# Minibinder variants against a Bacillaceae dihydrofolate reductase

An arginine stands on a loop at the binding site of this Bacillaceae dihydrofolate reductase, within reach of both a loop and a helix of a 68-residue minibinder. The structures described here are computed, and the effects on binding, however reasonable they look, are predictions rather than measurements.

Target sequence: MIAAIVAMSEGNVIGIHNDLPWHLPQELKYFKQITTGHTIIMGRKTYESIGRPLPNRKNVVVTRQPDYAVEGVTVINNLEEYLNEHKEEVLFVIGGAELFKMAFPYFDTLYITEIHHHFEGDTFFPEFNRNEWIIKSRSEEQIDEKSKIKFTYFVYKKLLTS

Starting binder sequence: SKARANEYVEQALNADNDEAPVIFRMIYREAGREITPEEMRRMAAIYDRYRGDPERLKRELERFLFGQ

This is the structural model for those sequences.
């Protein structure tokens, strides 16, 4: 399985000024539950925003910087080659926006948290053809206790004919 | 504000591994600036080392943030 996992607000907003516009602890626990025991793949800037490898997951960082090395992290410079060599594994691309765009042709699954709120943003999840995807699951609507922001977990699967 | 920064330090004591970096960014933002990659790495190292001892974790975070 090659999947994206992402939270986005109205208009496919995933970030502003190299940060998230929101803080939703329950959504981060969902991210942990889904990705634990599997591989997470991210760009260098996303990794540096986390500050160290996330535990109980294989951490893969994509960068073209020569000699970039981090203990406990697999560093690669060719995303497409990695996806082809590891397609028997469960792989989650977690960001940022450029990595989502590069990996998009390879996704068979999309874990999308839809945040039912308008946020200003400068960074977006790629537009995609909804006709190529089906909703495999939709959660009940969640509410963040502090912000009162509502959100829903979706899982999309790619249609085999596309 | 200082009061909101102290609230986020208390939240960090109870945060899980995936939430901790988000709280660290909020602490720095309350101080009027962005956390650097180096500061994130150091905060995360303190968190990972002392998270089993909340009282010590608090002291070590405060030492790093406020200069003991």
């Amino acid at each position: 399985m090659i999947a994206a996992i992402v939270a986005m607000s109205e208009g496919n907003v995933i970030g502003i000024h190299n940060d998230l516009p929101w803080h939703l602890p329950q959504e981060l626990k969902y991210f942990k539950q889904i990705t634990t025991g599997h591989t997470i793949i991210m760009g260098r800037k996303t990794y540096e925003s986390i500050g160290r490898p996330l535990p109980n997951r294989k951490n893969v960082v994509v960068t073209r910087q020569p000699d970039y090395a981090v203990e406990g992290v697999t560093v690669i410079n060719n995303l497409e080659e990695y996806l082809n060599e590891h397609k028997e594994e469960v792989l989650f691309v977690i960001g940022g926006a450029e990595l989502f765009k590069m990996a998009f042709p390879y996704f068979d699954t999309l874990y999308i948290t839809e945040i039912h709120h308008h946020f200003e943003g400068d960074t977006f999840f790629p537009e995609f053809n909804r006709n190529e995807w089906i909703i495999k699951s939709r959660s009940e609507e969640q509410i963040d206790e502090k912000s009162k922001i509502k959100f829903t977990y979706f899982v999309y699967k790619k249609l085999l004919t596309s | 504000s200082k009061a909101r920064a102290n609230e986020y330090v208390e939240q960090a004591l109870n945060a899980d591994n995936d939430e901790a970096p988000v709280i660290f960014r909020m602490i720095y933002r309350e101080a009027g600036r962005e956390i650097t990659p180096e500061e994130m790495r150091r905060m995360a190292a303190i968190y990972d080392r002392y998270r089993g001892d909340p009282e010590r974790l608090k002291r070590e975070l405060e030492r790093f943030l406020f200069g003991q």

That arginine is R52, and the starting binder meets it with N17, in the loop before helix 2, and with A44 and D48 of helix 3. Binder D18 pairs with target R57, while helix 2 lies across target D19, H23, L28 and I50. Each design is made from the running best and compared with it, beginning with the starting binder.

1. D16A removes the carboxylate from a binder loop residue that only grazes target K32. The design is expected to be a much weaker binder, and no reliable bound arrangement emerges. The acid may matter through attraction to the lysine or by shaping the loop, though so light a contact does not explain so large a loss.

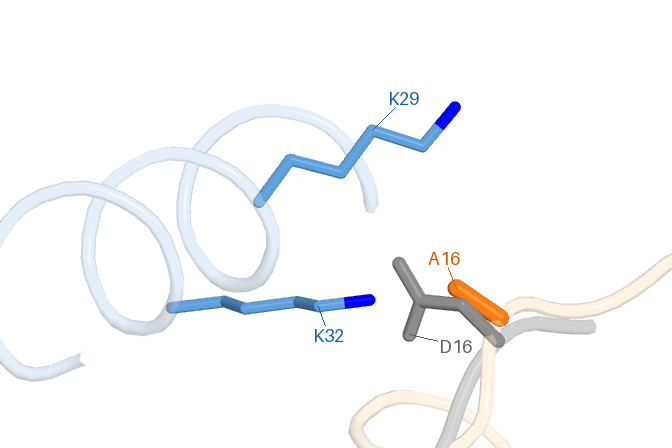
D16A laid onto the earlier design's pose near target K29 and K32, with the old side chain gray, the new one orange and target residues blue. Here and below, any dashes link polar atoms that lie close in one sampled model; the text goes by what most predictions agree on, which may be fewer bonds.

2. In helix 2, V22R puts a long, charged side chain in place of a valine that rests against target H23. A much weaker binder is expected. The variant cannot be placed on the target with confidence, perhaps because arginine is too large and polar for the space that valine fills.

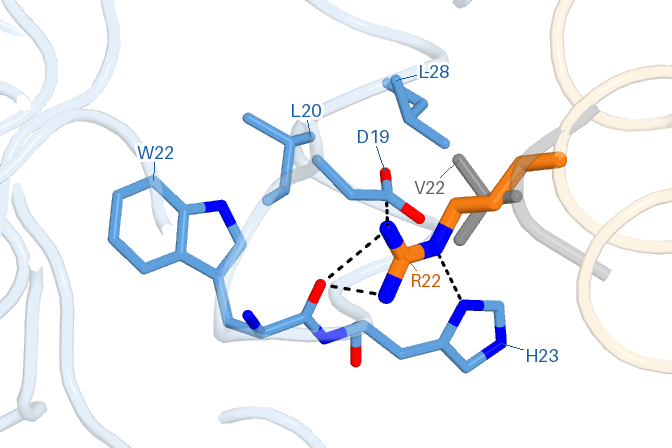
V22R with target D19, L20, W22, H23 and L28.

3. Y47H changes a helix 3 tyrosine that makes only glancing contact with target R52. This design is expected to be a much stronger binder and becomes the running best. H47 lies against R52 and hydrogen bonds to it, probably because the smaller ring puts an acceptor nitrogen where the arginine can reach it. Binder N17 trades its backbone hydrogen bond to R52 for packing, while binder D18 and E19 lose touch with target L54 and P25, respectively.

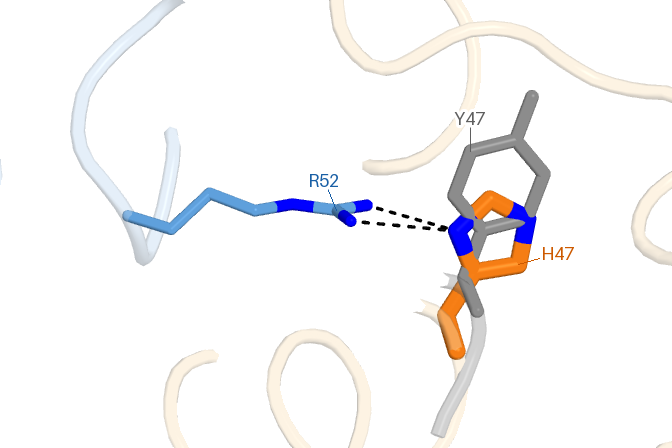
Y47H with target R52.

4. N17D puts a negative charge on the binder loop, where asparagine hydrogen bonds to target R52 and sits against both R52 and P55. The result is expected to be a weaker binder, so the edit is dropped. D17 keeps the packing and forms a salt bridge with R52, but binder H47 no longer lies against that arginine. The new charge may draw R52 away from a more useful position.

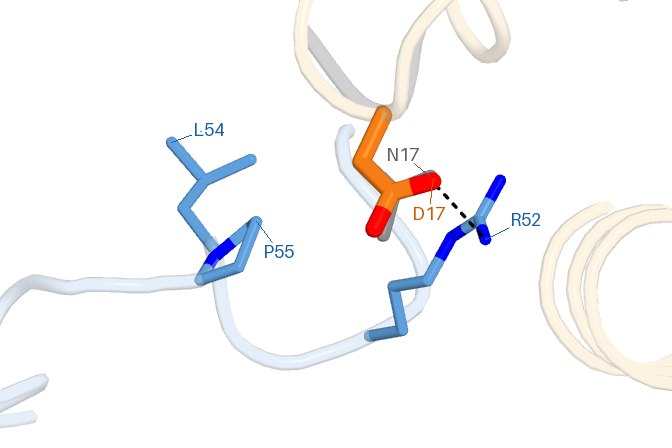
N17D with target R52, L54 and P55.

5. N17P replaces the same asparagine, the partner of target R52 and P55, with a ring whose side chain cannot hydrogen bond. It is expected to give a stronger binder and is carried forward. P17 still touches both target residues, binder D18 regains target L54, and binder R51 no longer sits close to the like charge of R52. Proline probably stiffens the loop in a shape that fits, outweighing the lost hydrogen bond.

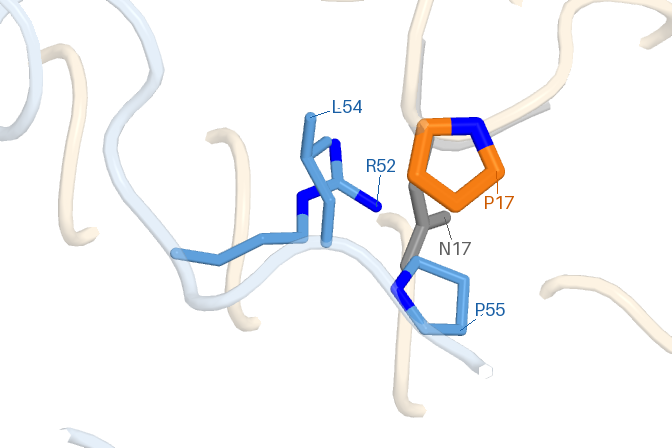
N17P with target R52, L54 and P55.

6. P17Y exchanges that proline, set against target R52 and P55, for a large aromatic residue. The design is expected to be a weaker binder, and proline stays. Y17 touches the same pair and binder A44 gains a backbone hydrogen bond to R52, but binder D48 loses both its packing and its salt bridge there. A looser loop and a displaced arginine are plausible causes.

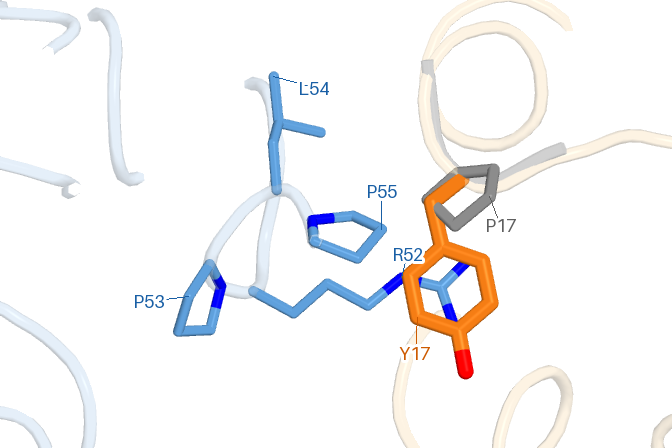
P17Y with target R52, P53, L54 and P55.

7. D18W replaces the binder loop aspartate that forms a salt bridge with target R57 and contacts K32 and L54. The expectation is a much weaker binder. Tryptophan reaches the hydrophobic target residues L28, F31, I50 and L54, but the salt bridge is gone. Binder E19 also loses its hydrogen bond to target H23, and binder M40 leaves target S49 and I50. The added nonpolar contact apparently cannot repay the lost charge pair and the disturbance elsewhere.

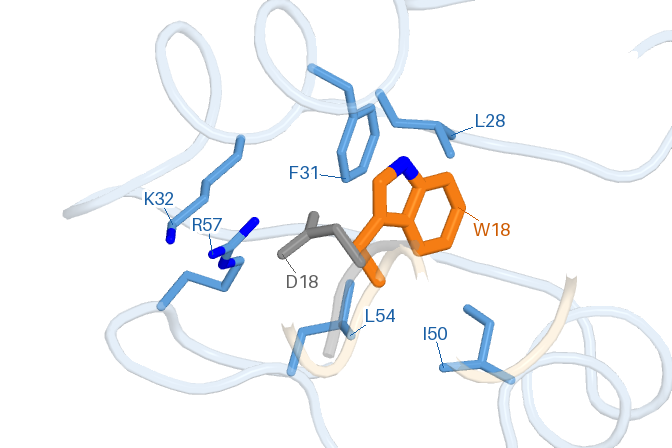
D18W with target L28, F31, K32, I50, L54 and R57.

8. M26S and A44E come together: in helix 2, M26 leans on target H23, and in helix 3, A44 fits against target G51 and R52. The pair is expected to make a much weaker binder, with no dependable model of the complex. Serine may leave H23 uncovered and glutamate may crowd the target loop, but this design cannot separate the two.

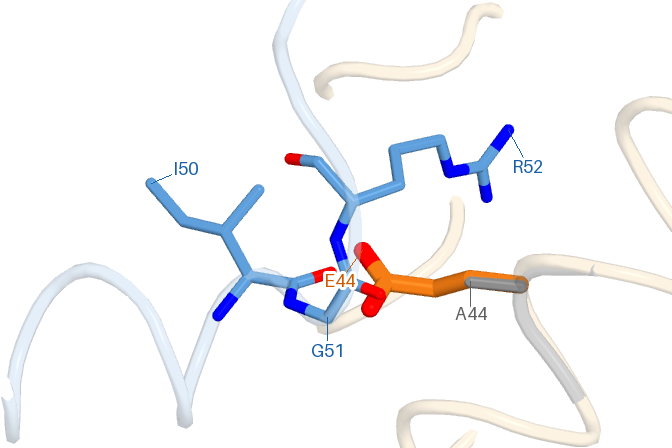
A44E laid onto the earlier design's pose, with target I50, G51 and R52.

9. H47Y returns tyrosine to helix 3, in place of the histidine that lies against target R52 and hydrogen bonds to it. This is expected to be a much weaker binder. Y47 hardly reaches R52, and binder P17 and D48 lose their packing against it, although P17 gains a backbone hydrogen bond. As in design 3, histidine seems to hold the arginine where its other partners can use it.

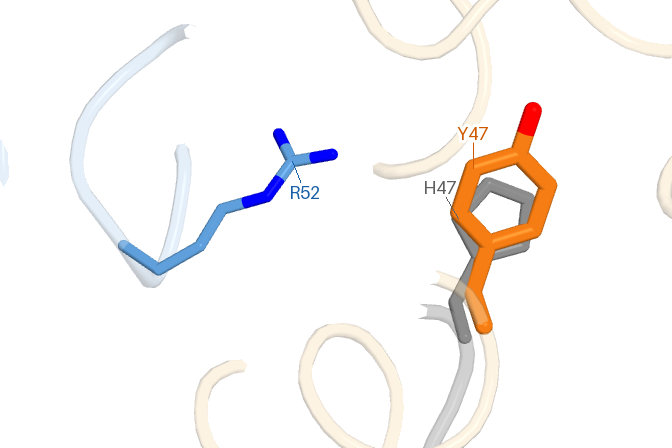
H47Y with target R52.

10. R25P and R29M remove two helix 2 arginines that form salt bridges with target D19; R25 also hydrogen bonds to the backbone of target S49. A much weaker binder is expected, and its placement on the target is uncertain. Both charge pairs are forfeited and proline is likely to distort the helix, so the loss cannot be assigned to either edit.

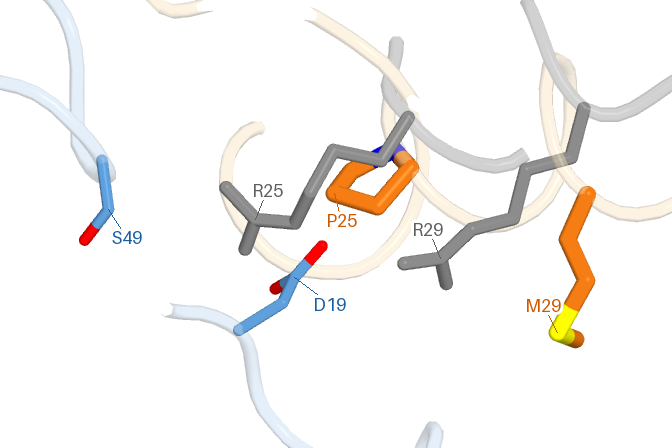
R25P and R29M with target D19 and S49.

11. A44E, now alone, lengthens and charges the binder alanine that sits against target G51 and R52. It too is expected to be a much weaker binder, again without a trustworthy bound arrangement. There is probably no room for glutamate, however attractive the nearby arginine. This edit is enough to account for design 8, leaving the effect of M26S unknown.

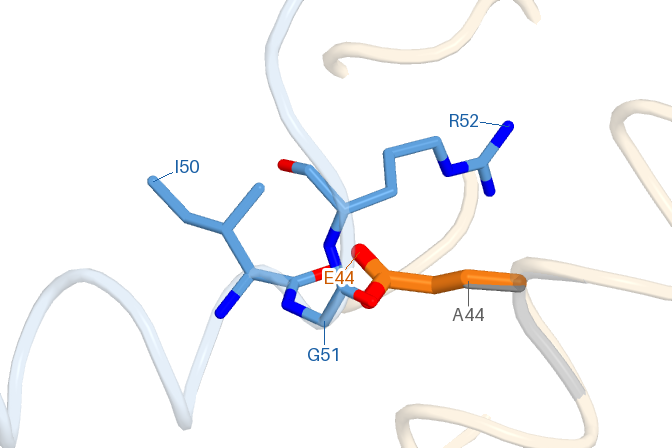
The single edit A44E laid onto the earlier design's pose, with target I50, G51 and R52.

12. D16I replaces the binder loop aspartate, which in the running best forms a salt bridge with target K32, and A20M enlarges a helix 2 alanine that just brushes target R52. Together they are expected to give a much weaker binder. I16 contacts target K29 and K32, M20 contacts R52, and binder I23 meets target H23. However, the K32 salt bridge and the hydrogen bond from binder H47 to R52 disappear, and binder M40 leaves target S49 and I50. Loss of the acid would agree with design 1, but methionine may also intrude on R52.

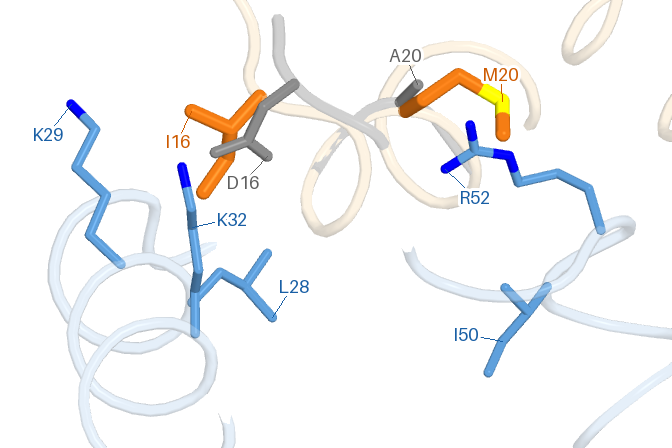
D16I and A20M with target L28, K29, K32, I50 and R52.

13. F24W enlarges a helix 2 phenylalanine that has only marginal contact with target R52. The design is expected to be a much weaker binder and finds no convincing position on the target. The contacts do not explain this; the larger ring may upset packing between the binder's own helices.

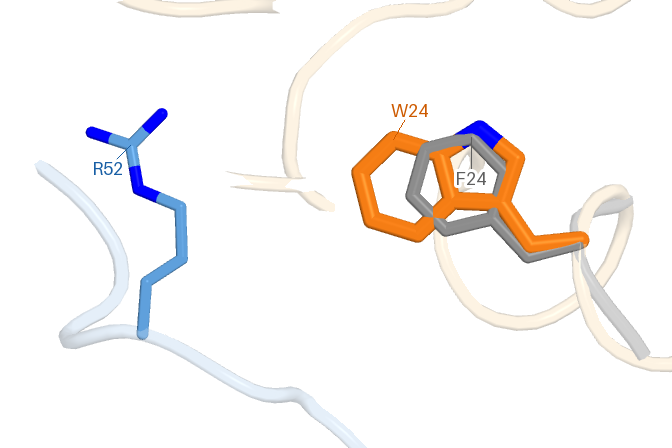
F24W with target R52.

14. A31L in helix 2 and E34R in the following loop change two binder residues that have no lasting contact with the target. The design is expected to be a stronger binder, and both edits enter the running best. R34 lies against target H17 and hydrogen bonds to it, while L31 makes no consistent target contact. The extended interface is a plausible reason, but leucine could also stabilize the binder, and neither edit is tested alone.

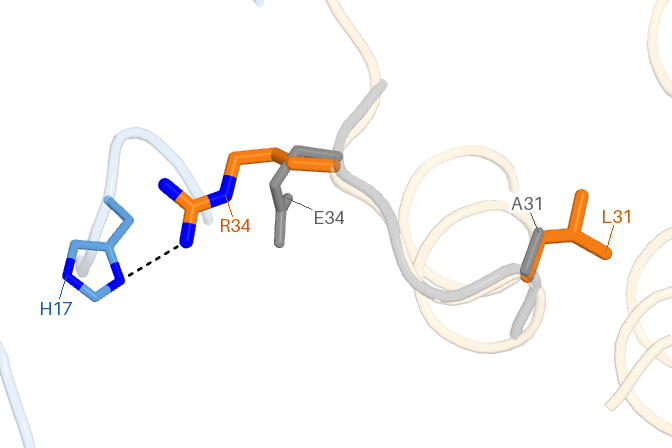
A31L and E34R with target H17.

15. N6L makes a helix 1 residue hydrophobic at a position that does not regularly touch the target. It is expected to be neither a stronger nor a weaker binder, and the edit is not kept. L6 also stays out of the interface, which probably explains the indifference. At target R52, binder A44 gains a backbone hydrogen bond and H47 loses its packing.

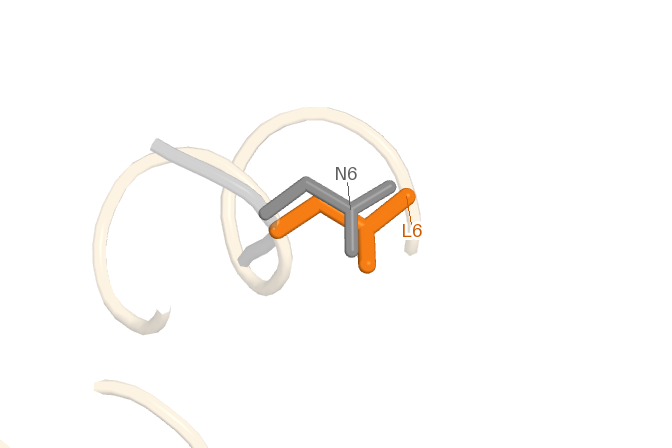
N6L, with no target residue close enough to be drawn.

16. A44T puts a branched, polar side chain in place of the helix 3 alanine beside target G51 and R52. The result is expected to be a much weaker binder. T44 keeps both contacts and adds a hydrogen bond to the G51 backbone, but binder H47 loses its hold on R52 and D48 loses its packing there. Taken with A44E, this suggests that even modest extra bulk disrupts the fit around the arginine.

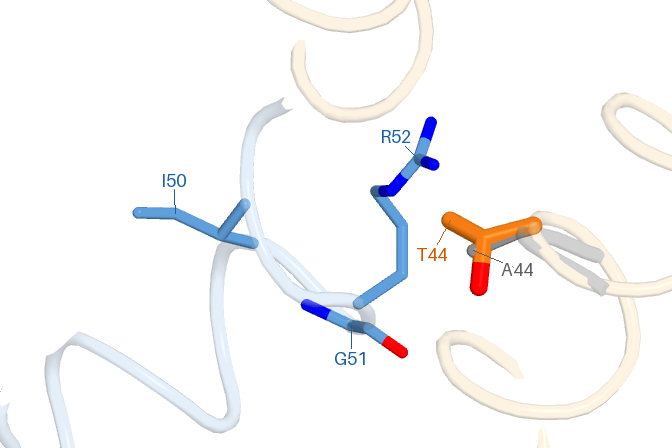
A44T with target I50, G51 and R52.

17. L13A shortens a helix 1 leucine that has no persistent target contact. The design is expected to be about as strong a binder as the running best, which stays unchanged. A13 likewise lies outside the interface. Binder H47 loses its packing against target R52 but keeps the hydrogen bond, so the leucine appears dispensable for predicted binding.

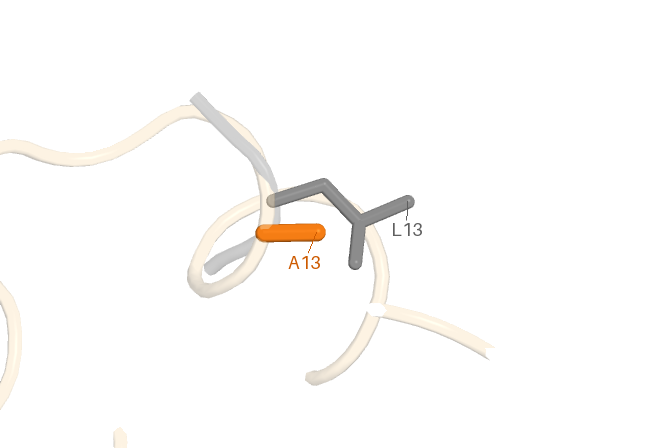
L13A, with no target residue close enough to be drawn.

The best overall is design 14, which carries N17P, A31L, E34R and Y47H. It is expected to be a much stronger binder than the start, and its interface is modelled with confidence.

Final binder sequence: SKARANEYVEQALNADPDEAPVIFRMIYRELGRRITPEEMRRMAAIHDRYRGDPERLKRELERFLFGQ

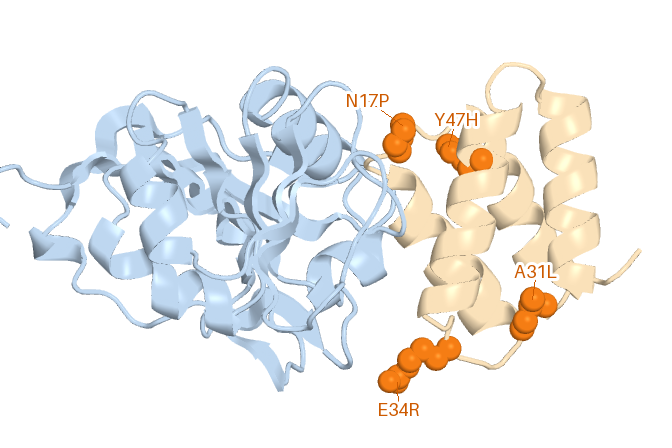
The whole final complex, with the target pale blue, the binder pale orange and the side chains that differ from the start as orange spheres.

The predictions favor a binder that surrounds target R52 without crowding it. That means histidine at binder position 47 for a hydrogen bond, proline at 17 for packing, and a small alanine at 44, with D48 supplying a salt bridge. They also favor keeping the binder's loop acids, D16 and D18, opposite target K32 and R57.

Along helix 2, the favored design keeps a compact V22 against target H23, phenylalanine at 24, and R25 paired with target D19. R25 is tested only together with R29, just as the favorable R34, which reaches target H17, is tested only with L31. Binder E19, P21, M26, P37 and M40 complete the interface, though they, like D48, are never edited alone. Positions 6 and 13 of helix 1 tolerate the edits tried.

The predictions disfavor extra bulk at binder positions 22, 24 and 44, tyrosine at 17 or 47, aspartate at 17, and hydrophobic replacements for the loop acids. A new salt bridge, hydrogen bond or nonpolar contact tends not to improve predicted binding when it costs the existing contacts with target R52 or R57.